# Antibody Fv designs against a terminase small subunit

The target is the terminase small subunit of an unclassified Caudoviricetes virus.

Target sequence: MINHYARATPNTRQGKLIEKAMEQAVKETAIKHGNYRDRLQAIELLFFEGYSVPKVSMILSFSERTIQRWKIDFVNSVGKNAGF

Starting Fv, numbered sequentially along each chain: VH: QVQLQQPGAELVKPGASVKLSCKASGYLFSFFPIHWVKQRPGRGLEWIGRIRVVDGDTAYNEKFKSKATLTVDKPSSTAYMALSSLTSADSAVYYCARTGQYVTTDLRYWGQGTTLTVSS VL: QAVVTQESALTTSPGETVTLTCRSSTGAVTTSNYANWVQEKPDHLFTGLIGGMLVPFPGVPARFSGSLIGDKAALTITGGQTEDEAIYFCALWYSGQFVFGGGTKLTVL

Predicted complex (target, then binder):
Amino acid sequence: MINHYARATPNTRQGKLIEKAMEQAVKETAIKHGNYRDRLQAIELLFFEGYSVPKVSMILSFSERTIQRWKIDFVNSVGKNAGF
Amino acid sequence: QVQLQQPGAELVKPGASVKLSCKASGYLFSFFPIHWVKQRPGRGLEWIGRIRVVDGDTAYNEKFKSKATLTVDKPSSTAYMALSSLTSADSAVYYCARTGQYVTTDLRYWGQGTTLTVSS
Amino acid sequence: QAVVTQESALTTSPGETVTLTCRSSTGAVTTSNYANWVQEKPDHLFTGLIGGMLVPFPGVPARFSGSLIGDKAALTITGGQTEDEAIYFCALWYSGQFVFGGGTKLTVL
């Protein structure tokens, strides 16, 4: 769901809800984590540019486990902000 | 599909101003910056500047700092470049391009360009 | 002001490997210059191929690869095809600004 909406147009009510939740989740990531730049680069590559976890791991030189953890943290933040 | 839509042509007189548009679709417009690039025959490509949509922050090539002004309209998903005090040297094709926000060096998506002709 | 230099024209044939280069007037091209490769086809159709981490974007044909070779950035087309006939620009990043090369016209005969 989140990957689909990261590249979707904001033309639907649900699409606009997810867009706002993702914007808020990005802001929260920037505030809450000292390594926010690395996390936000991973989020961008995963959700907005469509790279796989193994590919992002190679590009950014972090373990796949780390990339997967950051992916999950972001998904949870989006869900919270969208009222899931 | 990510698309950046630009008008094909603009014809203006010397001394006037023009506002070139770049309408984005297929992605979260507020998340990504828009860059602007000038192309003249025999002069290659020149980077003009970029605007971060999320907060409106701009950066300009010093050569264009007094010529170009970058703005965005979030509700319409449209970026604008205003060019002032036009001369024949401003006749060119102008492109908008999107990069990443946090991987800011990826010129992946381009508009088709607007051909600006400044002619008396 | 930095100057970015590319071959003005290159000719290749279908199936051959060709390498385009991109040189900086300020010294060796490094990973901090985030070299991009962009393809221009008629009429003013621009498409990014290789991003600044030297990685092809998703959907770019596998025959395109980016690298640093010696002091230069390079775009290699392995097994070139007739549709690869285009102008190829490199762009180098210098502390907040892109500087473009003059472009290489690739002819595929």

All structures and binding outcomes here are computed predictions, not measurements.

## Design 1: heavy Phe28 and Glu104, light Ser55

Phenylalanine in place of heavy Leu28, glutamate in place of heavy Thr104 and serine in place of light Val55 are together predicted to benefit binding. In CDR-H1, Leu28 lies against target Glu19, Met22 and Phe48. The larger ring trades Phe48 for target Ala6 and Ile18, and may fill this mostly nonpolar patch better. Glu104 finds no steady partner, and Ser55 keeps valine's contact with target Ile59. No edit can be credited alone, and all three enter the running best.

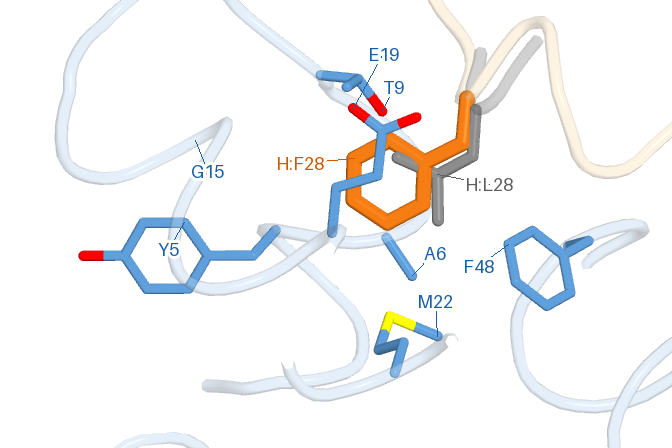
Phenylalanine in place of heavy Leu28 near target Ala6, Glu19, Met22 and Phe48, with the old side chain gray, the new one orange and the target blue. These views use one predicted model apiece and draw its polar contacts as dashes; some don't hold up in repeat predictions, and the text doesn't count them.

## Design 2: heavy Leu28 and Glu30, light Trp55

With leucine in place of heavy Phe28, glutamate in place of heavy Ser30 and tryptophan in place of light Ser55, predicted affinity sinks below the running best. Ser30 hydrogen-bonds to target Glu19 and Glu23, whereas Glu30 puts a like charge beside Glu23, which is probably repulsive. Leu28 reverts to its original contacts. Trp55 reaches target Lys55 and Met58 as well as Ile59, without rescuing the combination.

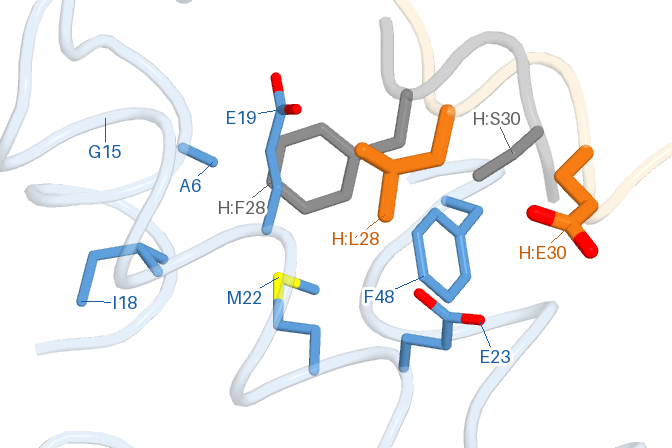
Leucine in place of heavy Phe28 and glutamate in place of heavy Ser30, near target Ile18, Glu19, Met22 and Glu23.

## Design 3: heavy Lys102 and Glu106, light Arg57

Lysine in place of heavy Tyr102, glutamate in place of heavy Asp106 and arginine in place of light Phe57 give much poorer predicted binding. The complex cannot be modelled reliably. Tyr102, in CDR-H3, rests on target Leu40, Gln41 and Glu44, and its backbone hydrogen-bonds to the last two. A flexible lysine may replace that broad ring poorly. The other two positions only graze the target.

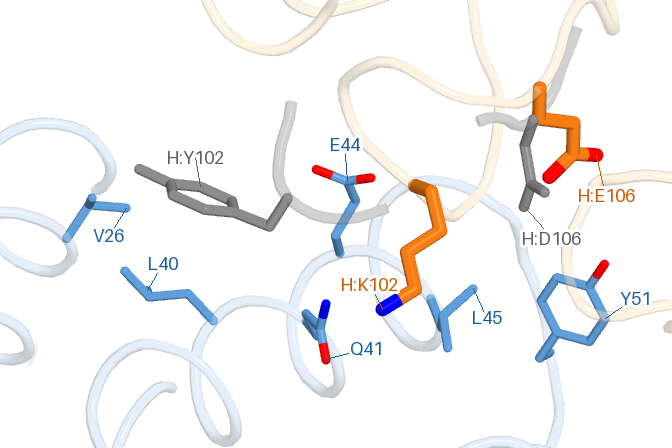
Lysine in place of heavy Tyr102 and glutamate in place of heavy Asp106, overlaid on the earlier pose near target Leu40, Gln41, Glu44 and Leu45.

## Design 4: heavy Ala100

In the modelled complex, the variant with alanine in place of heavy Gly100 binds far less favorably than the running best. No dependable pose emerges. Gly100 only brushes target Glu44, but it adjoins the CDR-H3 stretch whose backbone bonds to that residue. The loop may need glycine's small size or backbone freedom here.

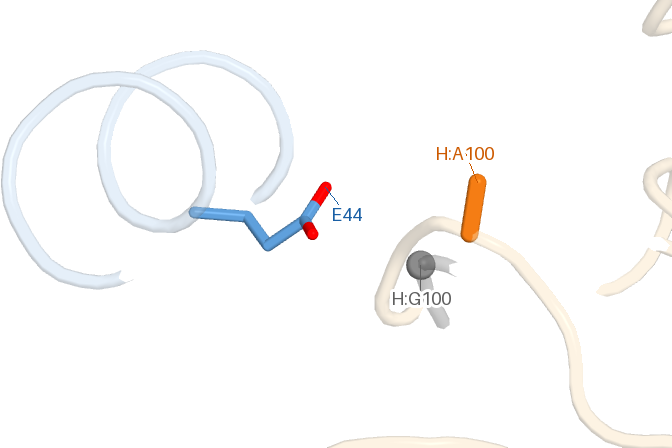
Alanine in place of heavy Gly100, beside target Glu44.

## Design 5: heavy Met108

Methionine in place of heavy Arg108 is predicted to make the binder much less sticky toward the target. Arg108 forms a salt bridge with target Glu49 and a hydrogen bond to its backbone. Methionine can supply neither, and the binder's placement becomes uncertain. This suggests a need for a positive, hydrogen-donating side chain.

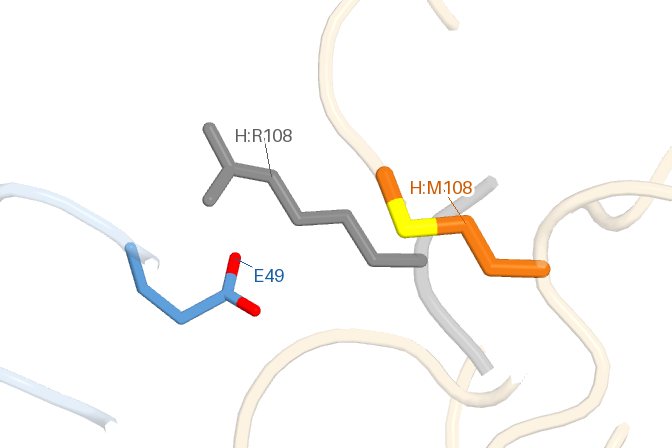
Methionine in place of heavy Arg108, beside target Glu49.

## Design 6: heavy His103 and Lys109

With histidine in place of heavy Val103 and lysine in place of heavy Tyr109, the binder is expected to bind far less tightly. Val103 nestles against target Gln41, Glu44 and Leu45, with a backbone hydrogen bond to Glu44, while Tyr109 hardly meets target Glu49. A larger, polar histidine may fit badly, though the model yields no trustworthy pose to check.

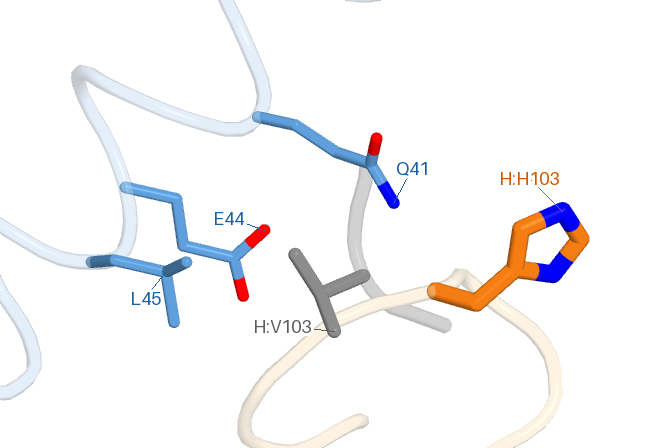
Histidine in place of heavy Val103, near target Gln41, Glu44 and Leu45.

## Design 7: light Trp58

For predicted binding, tryptophan in place of light Pro58 is harmful. This CDR-L2 proline sits against the target loop at Gly50 and Tyr51, where tryptophan makes no lasting contact. Heavy Arg108 loses its bond to the target Glu49 backbone, and light Ser55 leaves target Ile59. Heavy Glu104 gains a salt bridge to target Arg37, but the bulky ring seems to unsettle more than it adds.

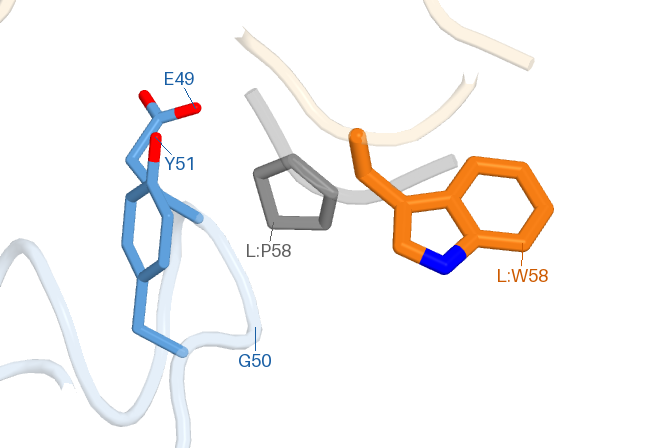
Tryptophan in place of light Pro58, near target Glu49, Gly50 and Tyr51.

## Design 8: heavy Val28 and Trp32, light Ile57

With valine in place of heavy Phe28, tryptophan in place of heavy Phe32 and isoleucine in place of light Phe57, computed affinity falls far below the running best. The pose is unresolved. Valine may underfill the patch around target Ile18 and Met22, and tryptophan may crowd target Glu44 and Phe48, where Phe32 rests. Light Phe57 only skims target Tyr51.

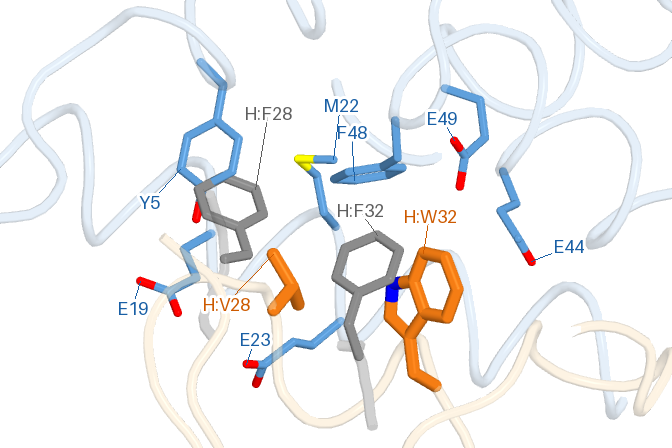
Valine in place of heavy Phe28 and tryptophan in place of heavy Phe32, near target Glu19, Met22, Glu44 and Phe48.

## Design 9: heavy Ile26

The prediction for isoleucine in place of heavy Gly26 is much poorer binding. No credible pose remains, which the glycine's faint contact with target Arg7 does not explain. CDR-H1 may need a backbone shape here that glycine adopts most easily.

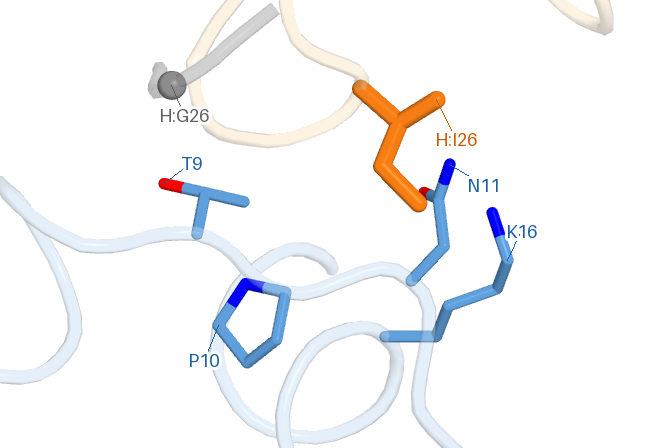
Isoleucine in place of heavy Gly26, overlaid on the earlier pose near target Thr9, Pro10, Asn11 and Lys16.

## Design 10: heavy Asn27 and Glu101, light Lys56

With asparagine in place of heavy Tyr27, glutamate in place of heavy Gln101 and lysine in place of light Pro56, the modelled variant binds far less favorably than the running best. Its position on the target is unclear. Gln101 bonds through its backbone to target Glu44, so glutamate could bring like charges together. Lys56 could do the same near target Lys55, which Pro56 grazes. Tyr27 has no steady contact to lose.

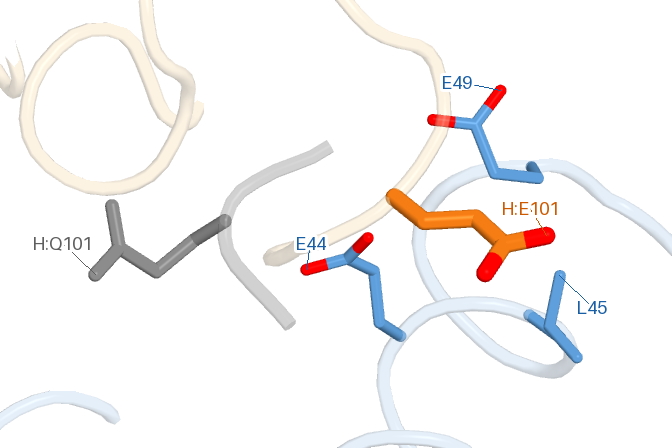
Glutamate in place of heavy Gln101, overlaid on the earlier pose near target Glu44, Leu45 and Glu49.

## Design 11: heavy Ser26 and Tyr29

Serine in place of heavy Gly26 and tyrosine in place of heavy Phe29 leave the binder much less sticky in the model, with no settled pose. The original residues scarcely reach target Arg7 and Glu19, respectively. A change in CDR-H1 shape therefore seems likelier than lost contacts.

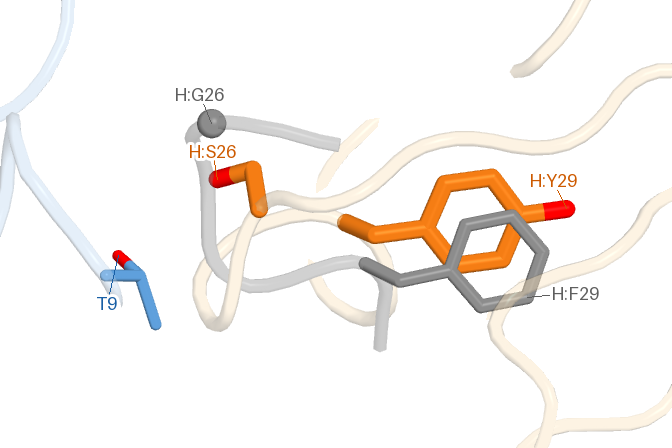
Tyrosine in place of heavy Phe29 and serine in place of heavy Gly26, overlaid on the earlier pose near target Thr9.

## Design 12: heavy Gln28 and Gly102

With glutamine in place of heavy Phe28 and glycine in place of heavy Tyr102, the binder is predicted to hold the target far less tightly. The model cannot place it with confidence. The edits remove the rings covering the target's Met22 and Leu40 patches, and either loss could be responsible.

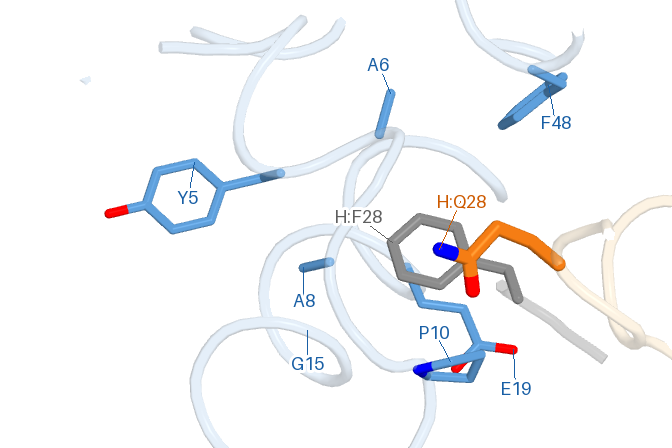
Glutamine in place of heavy Phe28, near target Tyr5, Ala6, Glu19 and Phe48.

## Design 13: heavy Tyr33

For predicted binding, tyrosine in place of heavy Pro33 is strongly beneficial. Neither residue steadily touches the target, and heavy Phe32 even loses contact with target Glu44, so the contacts do not explain the gain. Tyrosine may support the binding loops from within the antibody. This design becomes the running best.

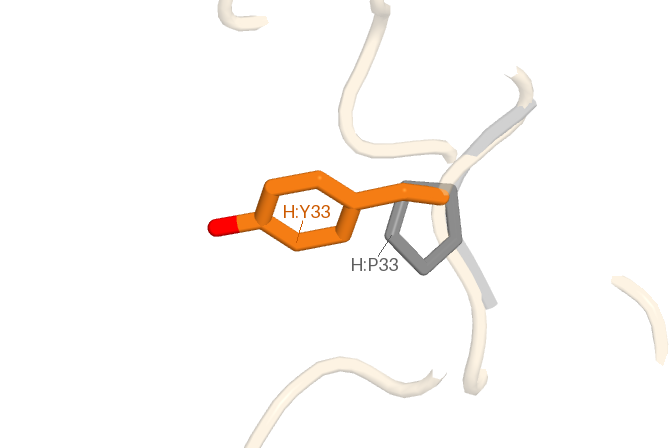
Tyrosine in place of heavy Pro33, with no target residue close enough to draw.

## Design 14: heavy Arg27, Tyr29 and Thr103

With arginine in place of heavy Tyr27, tyrosine in place of heavy Phe29 and threonine in place of heavy Val103, predicted affinity drops far below the running best. No reliable pose is found. Threonine matches valine's shape but brings a hydroxyl toward target Leu45, which may favor a nonpolar partner. Tyr27 and Phe29 make only marginal contacts, though Tyr29 also features in design 11 and may contribute.

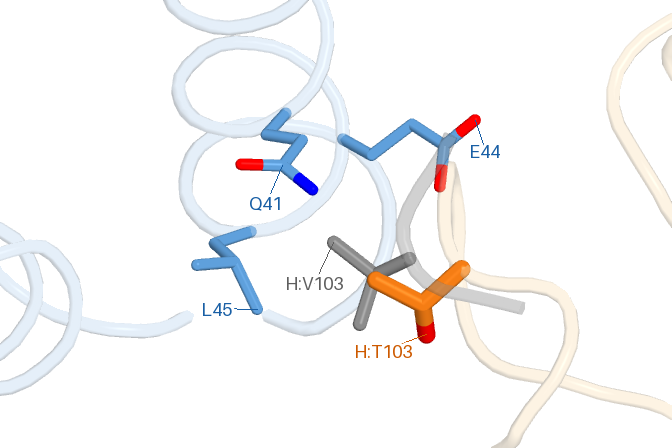
Threonine in place of heavy Val103, overlaid on the earlier pose near target Gln41, Glu44 and Leu45.

## Design 15: heavy Asn27 and Lys108

Asparagine in place of heavy Tyr27 and lysine in place of heavy Arg108 give improved predicted binding. Tyr27 merely brushes target Ala6 and Pro10. The compact amide of Asn27 hydrogen-bonds to the target backbone at Tyr5, Thr9 and Asn11 and lies against Pro10. Lys108 keeps the bond to the target Glu49 backbone, although both its own position and heavy Arg98 lose their salt bridges to that residue. Heavy Phe28 gains target Phe48, and heavy Tyr102 gains target Tyr36 and Arg37.

The new hydrogen bonds plausibly help, but neither edit is isolated. Asn27 fares differently in design 10, with other partners and without Tyr33. Both edits join the running best.

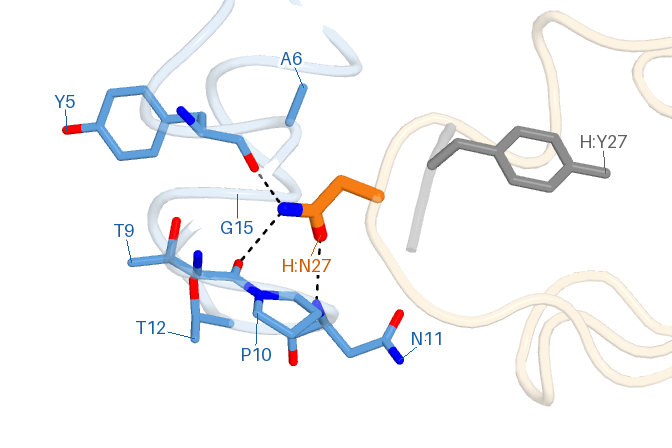
Asparagine in place of heavy Tyr27, near target Tyr5, Thr9, Pro10 and Asn11.

## Design 16: heavy Tyr27, Ser54 and Ala100

With tyrosine in place of heavy Asn27, serine in place of heavy Val54 and alanine in place of heavy Gly100, the modelled variant binds less favorably than the running best. Tyr27 gives up the hydrogen bonds to the target backbone and only grazes target Pro10. Ala100 presses on target Glu44, while position 54 in CDR-H2 has no steady contact either way. The lost bonds may matter, but so may the alanine.

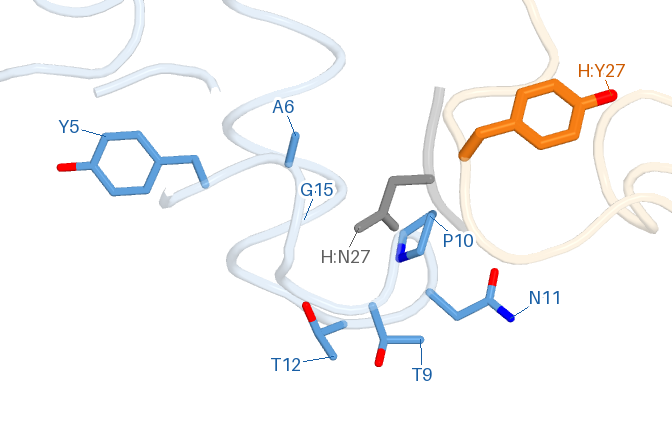
Tyrosine in place of heavy Asn27, near target Tyr5, Thr9, Pro10 and Asn11.

## Design 17: heavy Ala100

Alanine in place of heavy Gly100, alone, renders the binder less sticky in the prediction. Unlike in design 4, a pose survives, with the methyl group against target Glu44 and heavy Phe31 newly touching target Val26. These extra contacts bring no net benefit, again suggesting that the loop sits better with glycine.

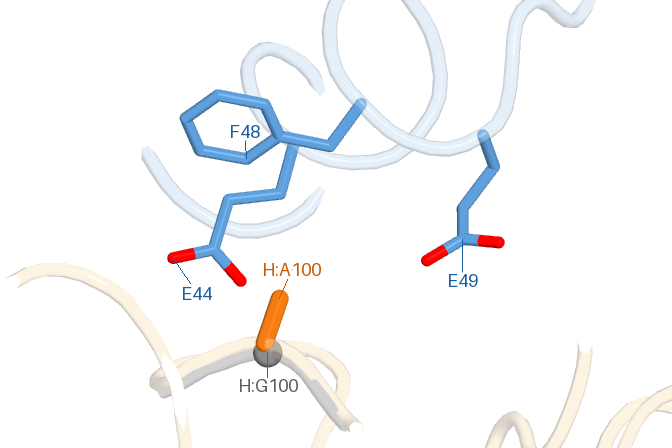
Alanine in place of heavy Gly100, near target Glu44, Phe48 and Glu49.

## The final design

Design 15 is the best overall, with a confidently modelled interface and far better predicted binding than the start. It carries heavy Asn27, Phe28, Tyr33, Glu104 and Lys108, and light Ser55.

Final sequence: VH: QVQLQQPGAELVKPGASVKLSCKASGNFFSFFYIHWVKQRPGRGLEWIGRIRVVDGDTAYNEKFKSKATLTVDKPSSTAYMALSSLTSADSAVYYCARTGQYVETDLKYWGQGTTLTVSS VL: QAVVTQESALTTSPGETVTLTCRSSTGAVTTSNYANWVQEKPDHLFTGLIGGMLSPFPGVPARFSGSLIGDKAALTITGGQTEDEAIYFCALWYSGQFVFGGGTKLTVL

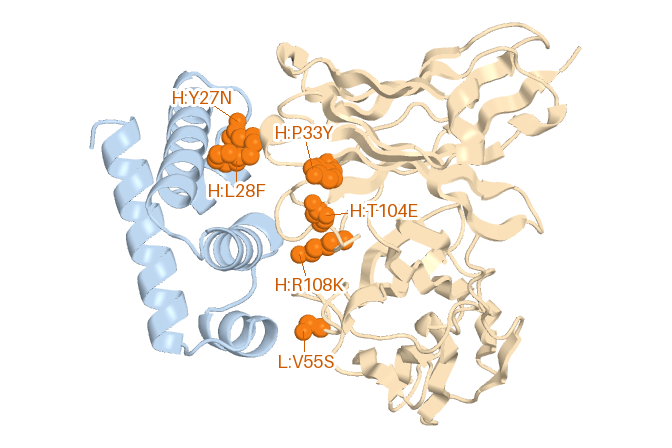
The final complex, with the target pale blue, the binder pale orange and side chains that differ from the start as orange spheres.

## What the predictions favor

In CDR-H1, the predictions favor a small hydrogen-bonding residue at heavy 27 for the target backbone around Pro10, an aromatic ring at heavy 28 over target Ile18, Met22 and Phe48, and serine at heavy 30 beside target Glu23. Heavy Phe31 and Phe32 also cover target Phe48. Tyrosine at heavy 33 gives the clearest single-edit gain despite making no steady contact.

In CDR-H3, the backbone of heavy 101 to 103 grips target Glu44. The favored side chains are an aromatic at 102 against target Leu40 and Gln41, a small nonpolar one at 103 against target Leu45, and a positive hydrogen-bond donor at 108 for target Glu49. On the light chain, Met53 and Ser55 meet target Ile59, and compact Pro58 suits the target's Gly50–Tyr51 loop.

Single edits argue against replacing heavy Gly26 or Gly100, putting a nonpolar residue at heavy 108, or adding bulk at light 58. Combined edits argue, less firmly, against acids at heavy 30 and 101 near the target's glutamates, loss of the rings at heavy 28 and 102, tyrosine at heavy 29, and polar residues at heavy 103.